# A nanobody against a TIGR02293 family antitoxin

The surface this nanobody covers is built from helices and loops, with a hydrophobic patch bordered by arginines. It belongs to a Rhodovibrionaceae antitoxin of the TIGR02293 family, and the sequence may represent just one domain.

Target: MALVLKADEYLAAQKAAEPSEHLPVVDLVRNGLPVSLVEEAAGRLGVSLQDLTSLGILAARTVAHSRKQGRFSPQQSDRVSRFFRVFQHGVDTFGSSDRARRWFERPTRALGGSRPVDLLDTDEGAGLVDDLLTRIDHGLAA

Starting nanobody: DVQLQESGGGLVQAGGSLRLSCAASGSISNAQMMGWWRQAPGKEREFVARILRDGLTTLADSVKGRFTISIDSAENTLALQMNRLKPEDTAVYYCFALDRGDYWGQGTQVTVSS

Here is the predicted structure of the unmutated complex.
């Protein structure tokens, strides 16, 4: 049985309303994301593997090692998957990857002065960023 | 913390114009989003217009083509230009800012008579 998703299917599954539609993503992350899948999914979001290293999501040596193995480790896959989920939300909020990237790289007072991208290293930090994007989406006063 | 004070409300005949201003006590350029909401008697507060830090604007369908939202960074104010006003635009208009948290102004009354 091959755990195979195309990049657009992977990204769509991360946004699915039905919890069961996320299970292929869970399975792929547990087995390690193929490097080619990550490269293609990043490209659809307007970023490259090099961008992922410059943003601090992956180390350059991790990318080199993973290319040799064909897959990222489950731990690195979880980091990448978390970035894709939150960055996709940012693209939706701001309407383009360029706008989203600028927002993720800018120190933000609502996040205690942190850059949003720098908070994606933990699940708690990613949650804070995702919540802020939701507040921006709704313009909520509540 | 940001304190917001609206001005420019009043009584105007249908078809007329008003310009609302919202003065902010803190730097407006740091807010993630600013906007205008309104509340008519007996109704829930409703969205009118917003502007994001990068300048992207969104207006409610009911006011598109008639209202314009803008920021004057030099004066540290948010503005709402309201043209071709209708009686259904009658409401208290509130300035809102998303910065460290959520900040609301006290509101300014806009009344449009037929």
């Amino acid at each position: 049985m091959a755990l195979v998703l195309k990049a657009d299917e992977y990204l769509a599954a991360q946004k699915a309303a039905e919890p069961s539609e996320h299970l292929p993503v869970v399975d792929l992350v547990r087995n390690g994301l193929p490097v080619s899948l990550v490269e293609e999914a990043a490209g659809r979001l307007g970023v490259s593997l090099q961008d992922l290293t410059s943003l601090g999501i992956l180390a350059a040596r991790t990318v080199a090692h993973s290319r040799k193995q064909g897959r990222f480790s489950p731990q690195q896959s979880d980091r990448v998957s978390r970035f894709f989920r939150v960055f996709q939300h940012g693209v939706d909020t701001f309407g383009s990857s360029d706008r989203a990237r600028r927002w993720f790289e800018r120190p933000t007072r609502a996040l205690g002065g942190s850059r949003p991208v720098d908070l994606l290293d933990t699940d708690e930090g990613a949650g804070l960023v995702d919540d802020l994007l939701t507040r921006i989406d709704h313009g909520l006063a509540a | 913390d940001v304190q917001l004070q609206e001005s420019g409300g009043g009584l105007v005949q249908a078809g007329g114009s008003l310009r609302l201003s919202c003065a902010a006590s803190g730097s407006i350029s740091n807010a993630q989003m600013m906007g205008w909401w309104r509340q008519a008697p007996g109704k829930e507060r409703e969205f009118v217009a917003r502007i994001l830090r990068d300048g992207l604007t969104t207006l409610a369908d009911s006011v598109k083509g008639r209202f314009t939202i803008s920021i004057d960074s030099a004066e540290n104010t948010l503005a709402l230009q309201m043209n071709r006003l209708k009686p259904e635009d009658t409401a208290v208009y509130y300035c809102f800012a998303l910065d460290r948290g959520d900040y609301w102004g006290q509101g300014t009354q806009v009344t449009v008579s037929s």

All structures and changes in binding here come from computation, not measurement. Numbering runs sequentially along each chain, without an antibody scheme. Each mutant is built on and compared with the working design, the best nanobody so far.

## CDR2 and CDR3 at Arg106 and Arg135

Mutant 1 combines p.Arg53Met in CDR2 with p.Leu98Phe in CDR3. Binder Arg53 lies against target Arg106, like charges together, while Leu98 rests on target Arg135 and Ile136. The pair weakens predicted binding. No reliable pose emerges, and the two effects cannot be separated.

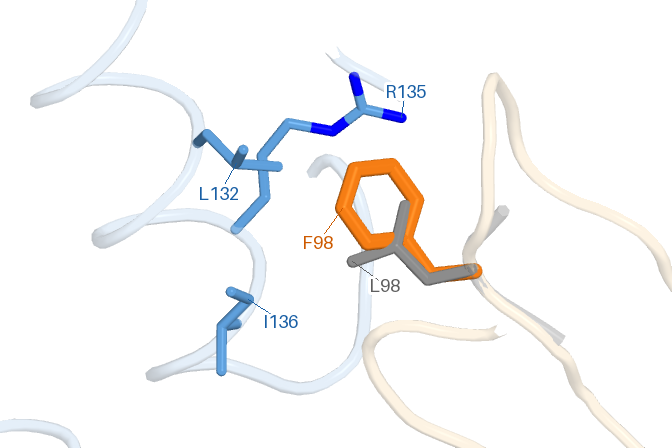
The p.Leu98Phe substitution beside target Leu132, Arg135 and Ile136, with the old side chain gray, the new one orange and the target blue. Only one of the repeated predictions is pictured each time, with dashes for its possible hydrogen bonds; only those that persist from model to model count as bonds in the text.

Mutant 2, p.Gly101Asp, replaces a CDR3 glycine that grazes target Arg135. By the model's reckoning, it is a much weaker binder than the working design. Its placement is uncertain. Despite the complementary charge, the loop may need glycine's small size or backbone freedom.

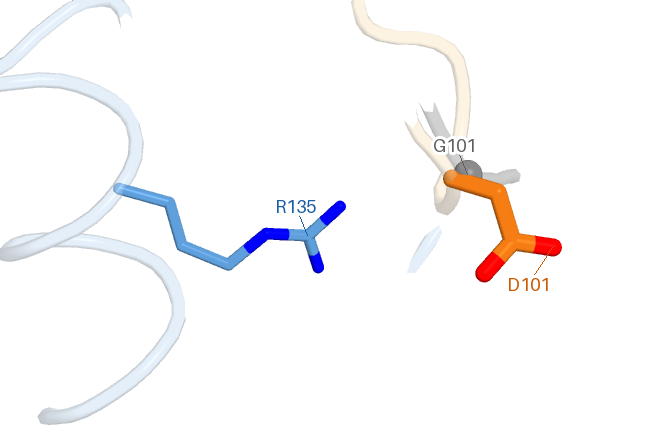
The p.Gly101Asp substitution near target Arg135, overlaid on the earlier pose.

Mutant 3, p.Arg53Ile, changes only the arginine facing target Arg106. The predicted interaction benefits greatly, and this becomes the working design. Ile53 still leans on Arg106, probably relieving repulsion while keeping a nonpolar contact. The pose shifts, which may also contribute. Binder Ser27 gains a backbone hydrogen bond with target Arg109, Gln32 reaches target Leu132, and Met33 reaches target Leu140. Binder Trp37 leaves target Gly139, and both Arg50 and Leu52 let go of target Ile136.

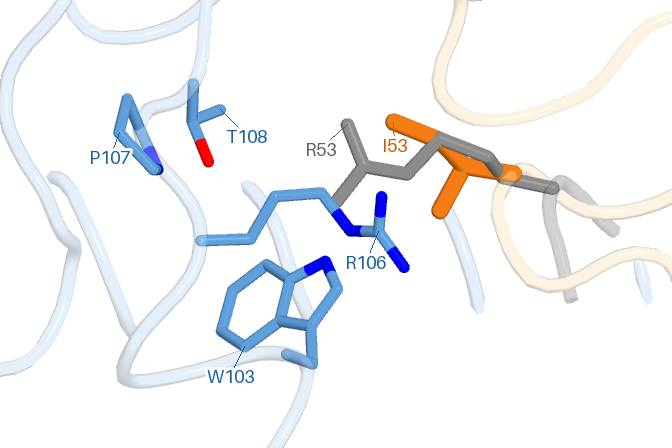
The p.Arg53Ile substitution with target Trp103, Arg106, Pro107 and Thr108.

Mutant 4, p.Leu98Glu, puts an acid in place of the leucine on target Arg135 and Ile136. It sharply weakens predicted binding. The model finds no dependable arrangement, perhaps because burying a charge against Ile136 costs more than Arg135 can repay.

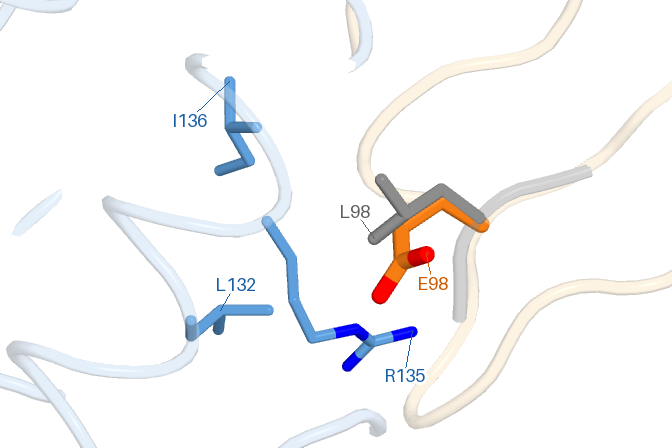
The p.Leu98Glu substitution by target Leu132, Arg135 and Ile136, overlaid on the earlier pose.

Mutant 5 pairs p.Leu98Tyr, at that same contact, with p.Arg100Ser, where the binder's arginine only brushes target Arg109, Ala110 and Arg135. The model rates it a far weaker binder. No convincing pose forms. Tyrosine may be too bulky, but the serine could also be responsible.

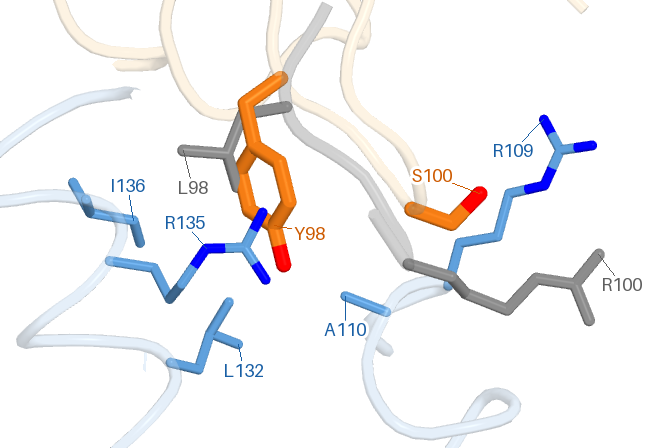
The p.Leu98Tyr and p.Arg100Ser substitutions with target Arg109, Ala110, Arg135 and Ile136.

Mutant 6, p.Ile53Asn, swaps the isoleucine on target Arg106 for a polar residue of similar size. The computed interaction suffers badly. The pose is unresolved. Since asparagine also lacks a positive charge, isoleucine seems to offer more than neutrality, plausibly a nonpolar surface for the arginine's hydrocarbon stem.

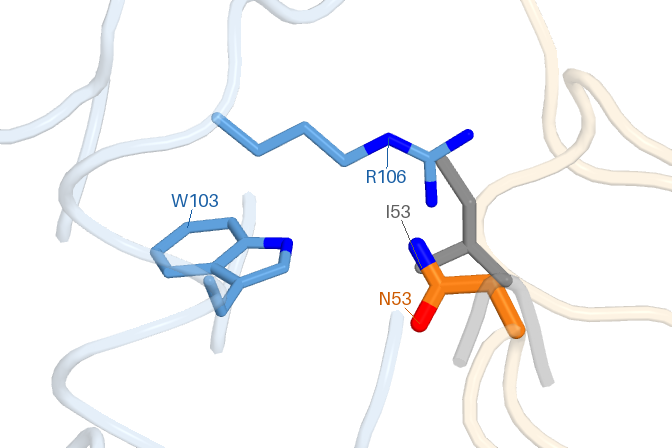
The p.Ile53Asn substitution near target Trp103 and Arg106.

Mutant 7 carries p.Leu98Ile and p.Asp99Glu. Binder Leu98 touches target Arg135 and Ile136, while Asp99 forms a salt bridge with target Arg109 and a backbone hydrogen bond with Arg135. Together the substitutions weaken predicted binding. Glu99 keeps the aspartate's contacts, but Ile98 misses Ile136. The binder's Ser27 and Met33 lose their holds on target Arg109 and Leu140, and its Arg100 nears the like charge of Arg109. The fit appears sensitive to shape, though neither substitution is isolated.

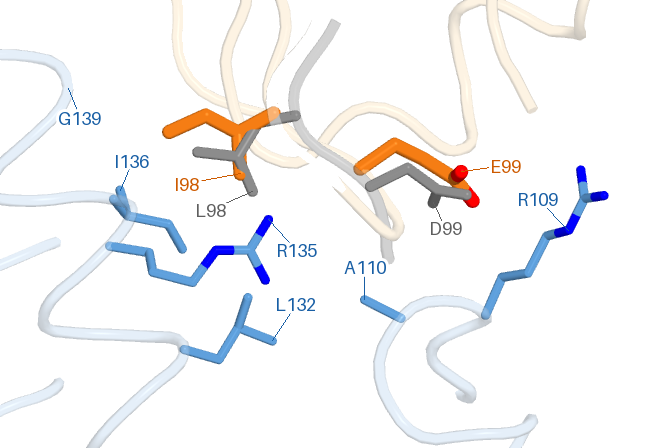
The p.Leu98Ile and p.Asp99Glu substitutions with target Arg109, Arg135 and Ile136.

Mutant 8, p.Leu98Pro, again replaces the leucine against target Arg135 and Ile136. By the model's reckoning, it binds far more weakly. It has no trustworthy pose. Proline shortens the side chain's reach and constrains the backbone, and either could disturb CDR3.

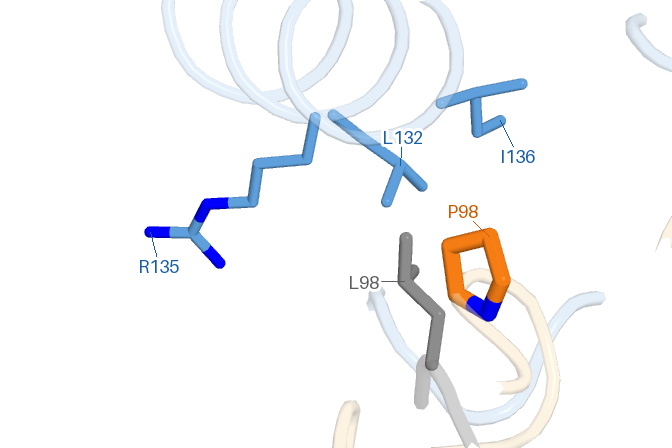
The p.Leu98Pro substitution beside target Leu132, Arg135 and Ile136.

## Around Leu140 and Trp103

Mutant 9 joins p.Arg50Ile to p.Asp102Met. Binder Arg50 lies on target Leu140 and hydrogen-bonds to its backbone, and binder Asp102 pairs with target Arg135. The predicted interaction suffers. Ile50 still touches Leu140 but cannot make that hydrogen bond, and Met102 finds no lasting partner. Either polar loss could account for the decline.

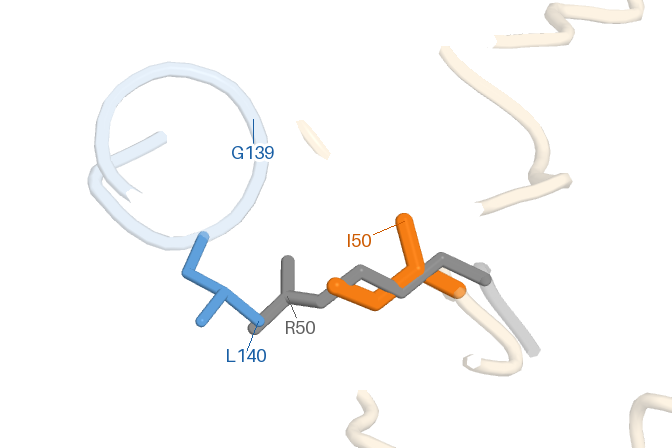
The p.Arg50Ile substitution with target Gly139 and Leu140.

Mutant 10, p.Gln32Glu, alters the CDR1 glutamine that hydrogen-bonds to target Trp103 and nestles against Leu132 and Ile136. It weakens modelled binding. In a shifted pose, Glu32 keeps Trp103 and Ile136, trades Leu132 for Thr108, and forms a salt bridge with Arg106. Binder Arg50 and Trp37 regain their starting contacts, but the Ser27 bond and Met33's contact with target Leu140 disappear. The salt bridge apparently does not offset a poorer fit.

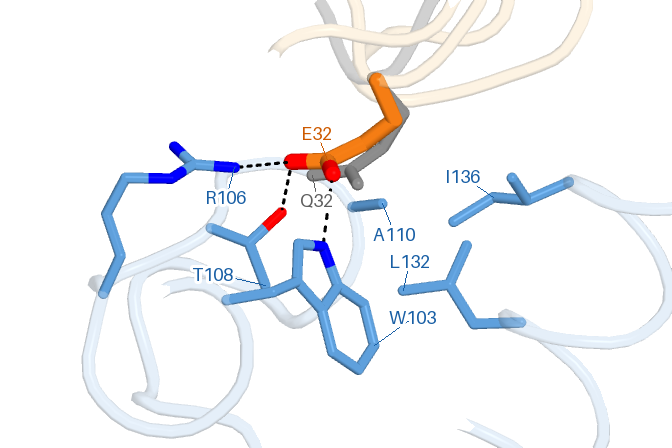
The p.Gln32Glu substitution among target Trp103, Arg106, Thr108, Leu132 and Ile136.

Mutant 11, p.Gln32Phe, sets an aromatic ring in the glutamine's place among target Trp103, Leu132 and Ile136. The model makes it a much weaker binder. No pose is well supported. Phenylalanine cannot supply the hydrogen bond and may crowd the site.

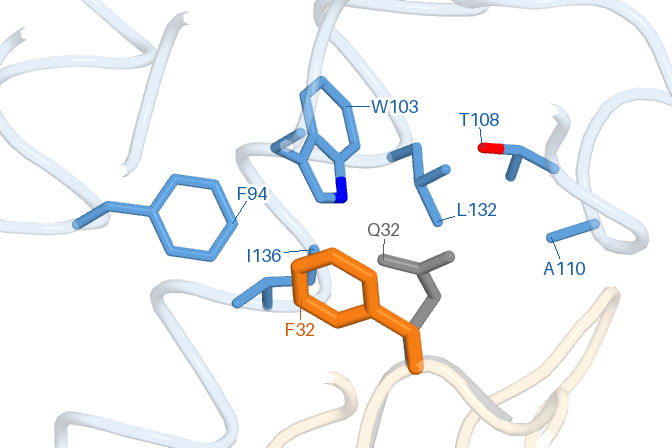
The p.Gln32Phe substitution near target Trp103, Leu132 and Ile136, overlaid on the earlier pose.

## CDR1 and CDR2 between Arg109 and Arg99

Mutant 12 combines p.Asn30Asp and p.Leu56Asp. Binder Asn30 rests on target Arg109, and Leu56 on target Arg99. The predicted interaction benefits, and both substitutions enter the working design. Each aspartate keeps its predecessor's contact and adds a salt bridge to that arginine. Charge pairing is the likely reason, though their separate shares are unknown.

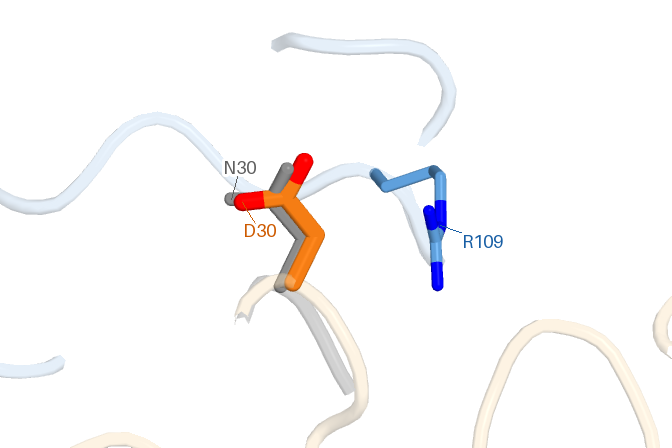
The p.Asn30Asp substitution beside target Arg109.

Mutant 13 applies p.Gln32Glu to this new background, where the glutamine still meets target Trp103, Leu132 and Ile136. It greatly weakens predicted binding. Glu32 hydrogen-bonds to Trp103 and Thr108 but leaves both aliphatic residues and forms no salt bridge. Binder Met33 and Arg50 lose contacts with target Leu140, and Trp37 with Ala142. A charge seems ill suited to this greasy site in either background.

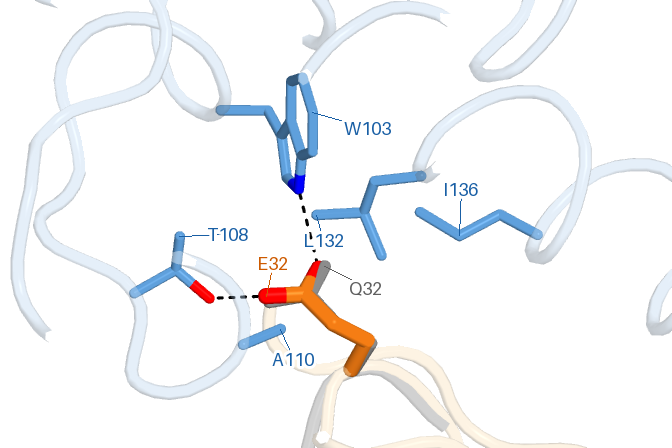
The p.Gln32Glu substitution with target Trp103, Thr108, Leu132 and Ile136.

Mutant 14, p.Ser29Glu, replaces a serine that hardly reaches target Arg106. By the model's reckoning, it binds about as well as the working design, and it is not kept. Glu29 remains just as peripheral, suggesting that an added acid needs a partner within close reach.

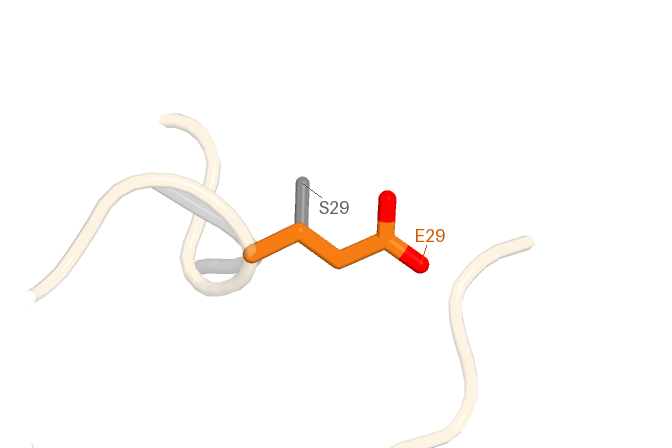
The p.Ser29Glu substitution, with no target residue close enough to draw.

Mutant 15, p.Gln32Trp, brings a larger ring to the glutamine's site at target Trp103, Leu132 and Ile136. The computed interaction suffers severely. As with phenylalanine, the model cannot settle on a pose, consistent with limited room.

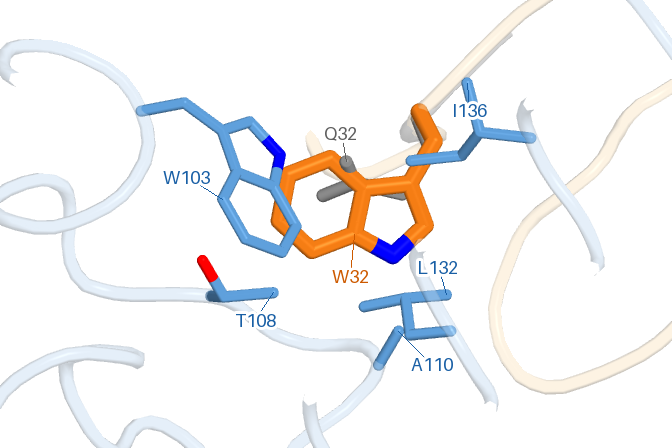
The p.Gln32Trp substitution near target Trp103, Leu132 and Ile136, overlaid on the earlier pose.

Mutant 16 couples p.Asp56Leu with p.Arg100Glu. Binder Asp56 pairs with target Arg99, while Arg100 now touches target Ala110 and has a backbone hydrogen bond with Arg135. The combination weakens predicted binding. Leu56 stays on Arg99 without the salt bridge, and Glu100 gives up the arginine's contacts to lie against target Arg109, with no ion pair. Either loss may matter.

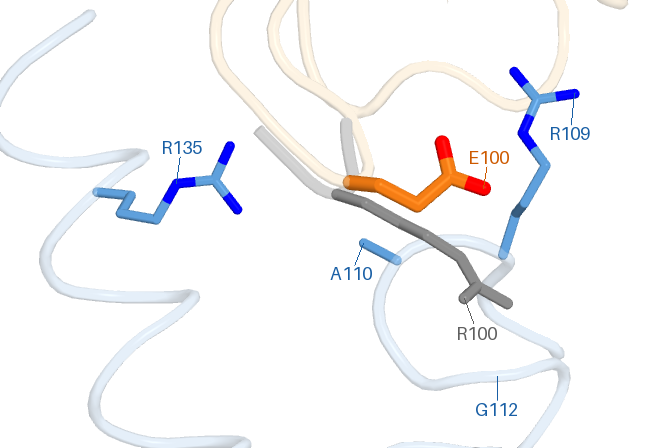
The p.Arg100Glu substitution with target Arg109, Ala110, Gly112 and Arg135.

Mutant 17, p.Ala31Ile, enlarges a residue that skims target Arg109. The model judges it a weaker binder. Ile31 gets no better grip. Binder Ser29 gains a backbone hydrogen bond with target Arg106, but Gln32 slips off target Ile136, so the bulk may nudge CDR1 out of position.

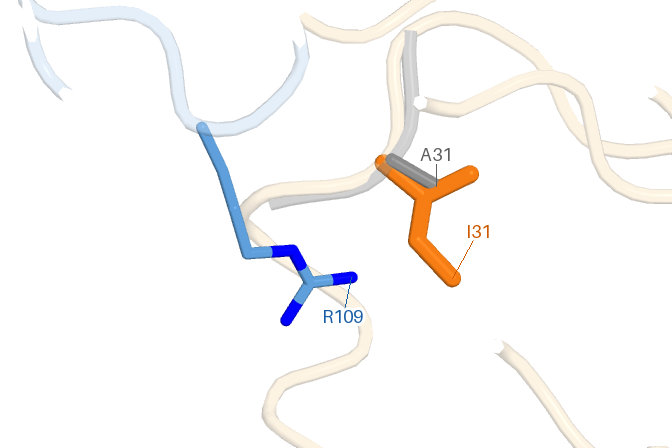
The p.Ala31Ile substitution near target Arg109.

Mutant 18, p.Asp54Tyr, replaces a CDR2 aspartate that forms a salt bridge with target Arg99. The predicted interaction suffers heavily. Tyr54 spreads over target Phe94, Arg99, Arg102 and Trp103, hydrogen-bonding to the Trp103 backbone. The pose shifts, bringing new polar contacts for binder Asp30 and Arg50 but pulling Gln32, Met33 and Trp37 off target Leu132, Leu140 and Ala142. The ring's broad contact seemingly cannot replace the salt bridge and the earlier packing.

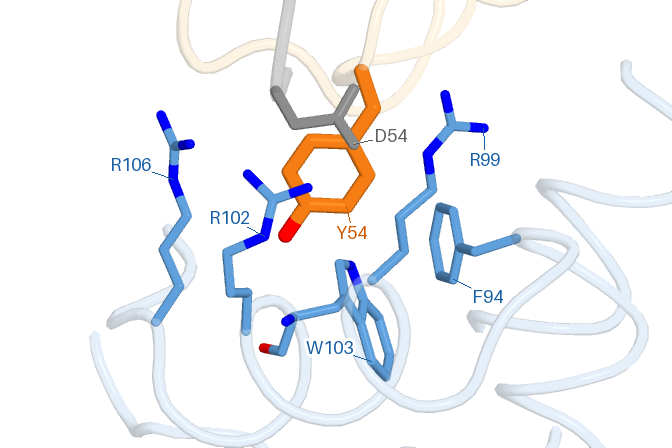
The p.Asp54Tyr substitution among target Phe94, Arg99, Arg102, Trp103 and Arg106.

## The whole interface

The best design overall is mutant 12, carrying p.Asn30Asp, p.Arg53Ile and p.Leu56Asp. It is predicted to bind far better than the starting nanobody, with a confidently modelled interface.

Final nanobody: DVQLQESGGGLVQAGGSLRLSCAASGSISDAQMMGWWRQAPGKEREFVARILIDGDTTLADSVKGRFTISIDSAENTLALQMNRLKPEDTAVYYCFALDRGDYWGQGTQVTVSS

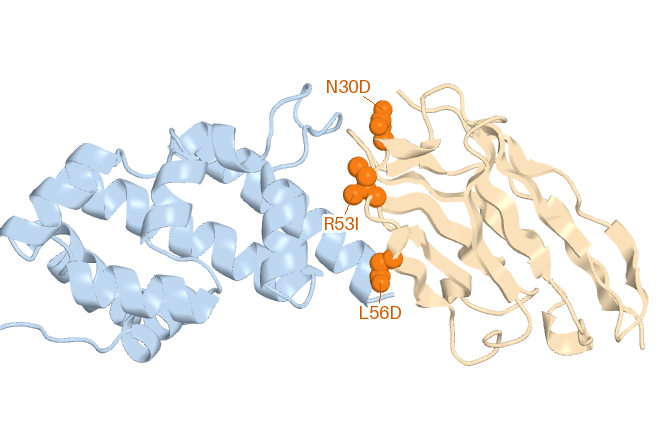
The final complex, with the target pale blue, the binder pale orange and the side chains that differ from the start as orange spheres.

The predictions favor acids placed directly against the target's arginines: binder Asp30 and Asp99 at Arg109, Asp54 and Asp56 at Arg99, and Asp102 at Arg135. Target Arg106 does best with nonpolar isoleucine at binder position 53, rather than arginine or asparagine.

On the hydrophobic patch, they favor a neutral, hydrogen-bonding Gln32 against target Trp103, Leu132 and Ile136, and Leu98 against Arg135 and Ile136. Binder Met33, Arg50 and Leu52 cover target Leu140, with Arg50 also bonding to its backbone. Binder positions 31 and 101 appear best kept small.

The changes to avoid, by these predictions, are acids at binder positions 32, 98 and 101, aromatic rings at 32 and 54, and proline at 98. Rings at 98 are also suspect, though tested only alongside other substitutions. New contacts that come at the expense of packing on target Leu132, Ile136 or Leu140 tend to leave predicted binding weaker.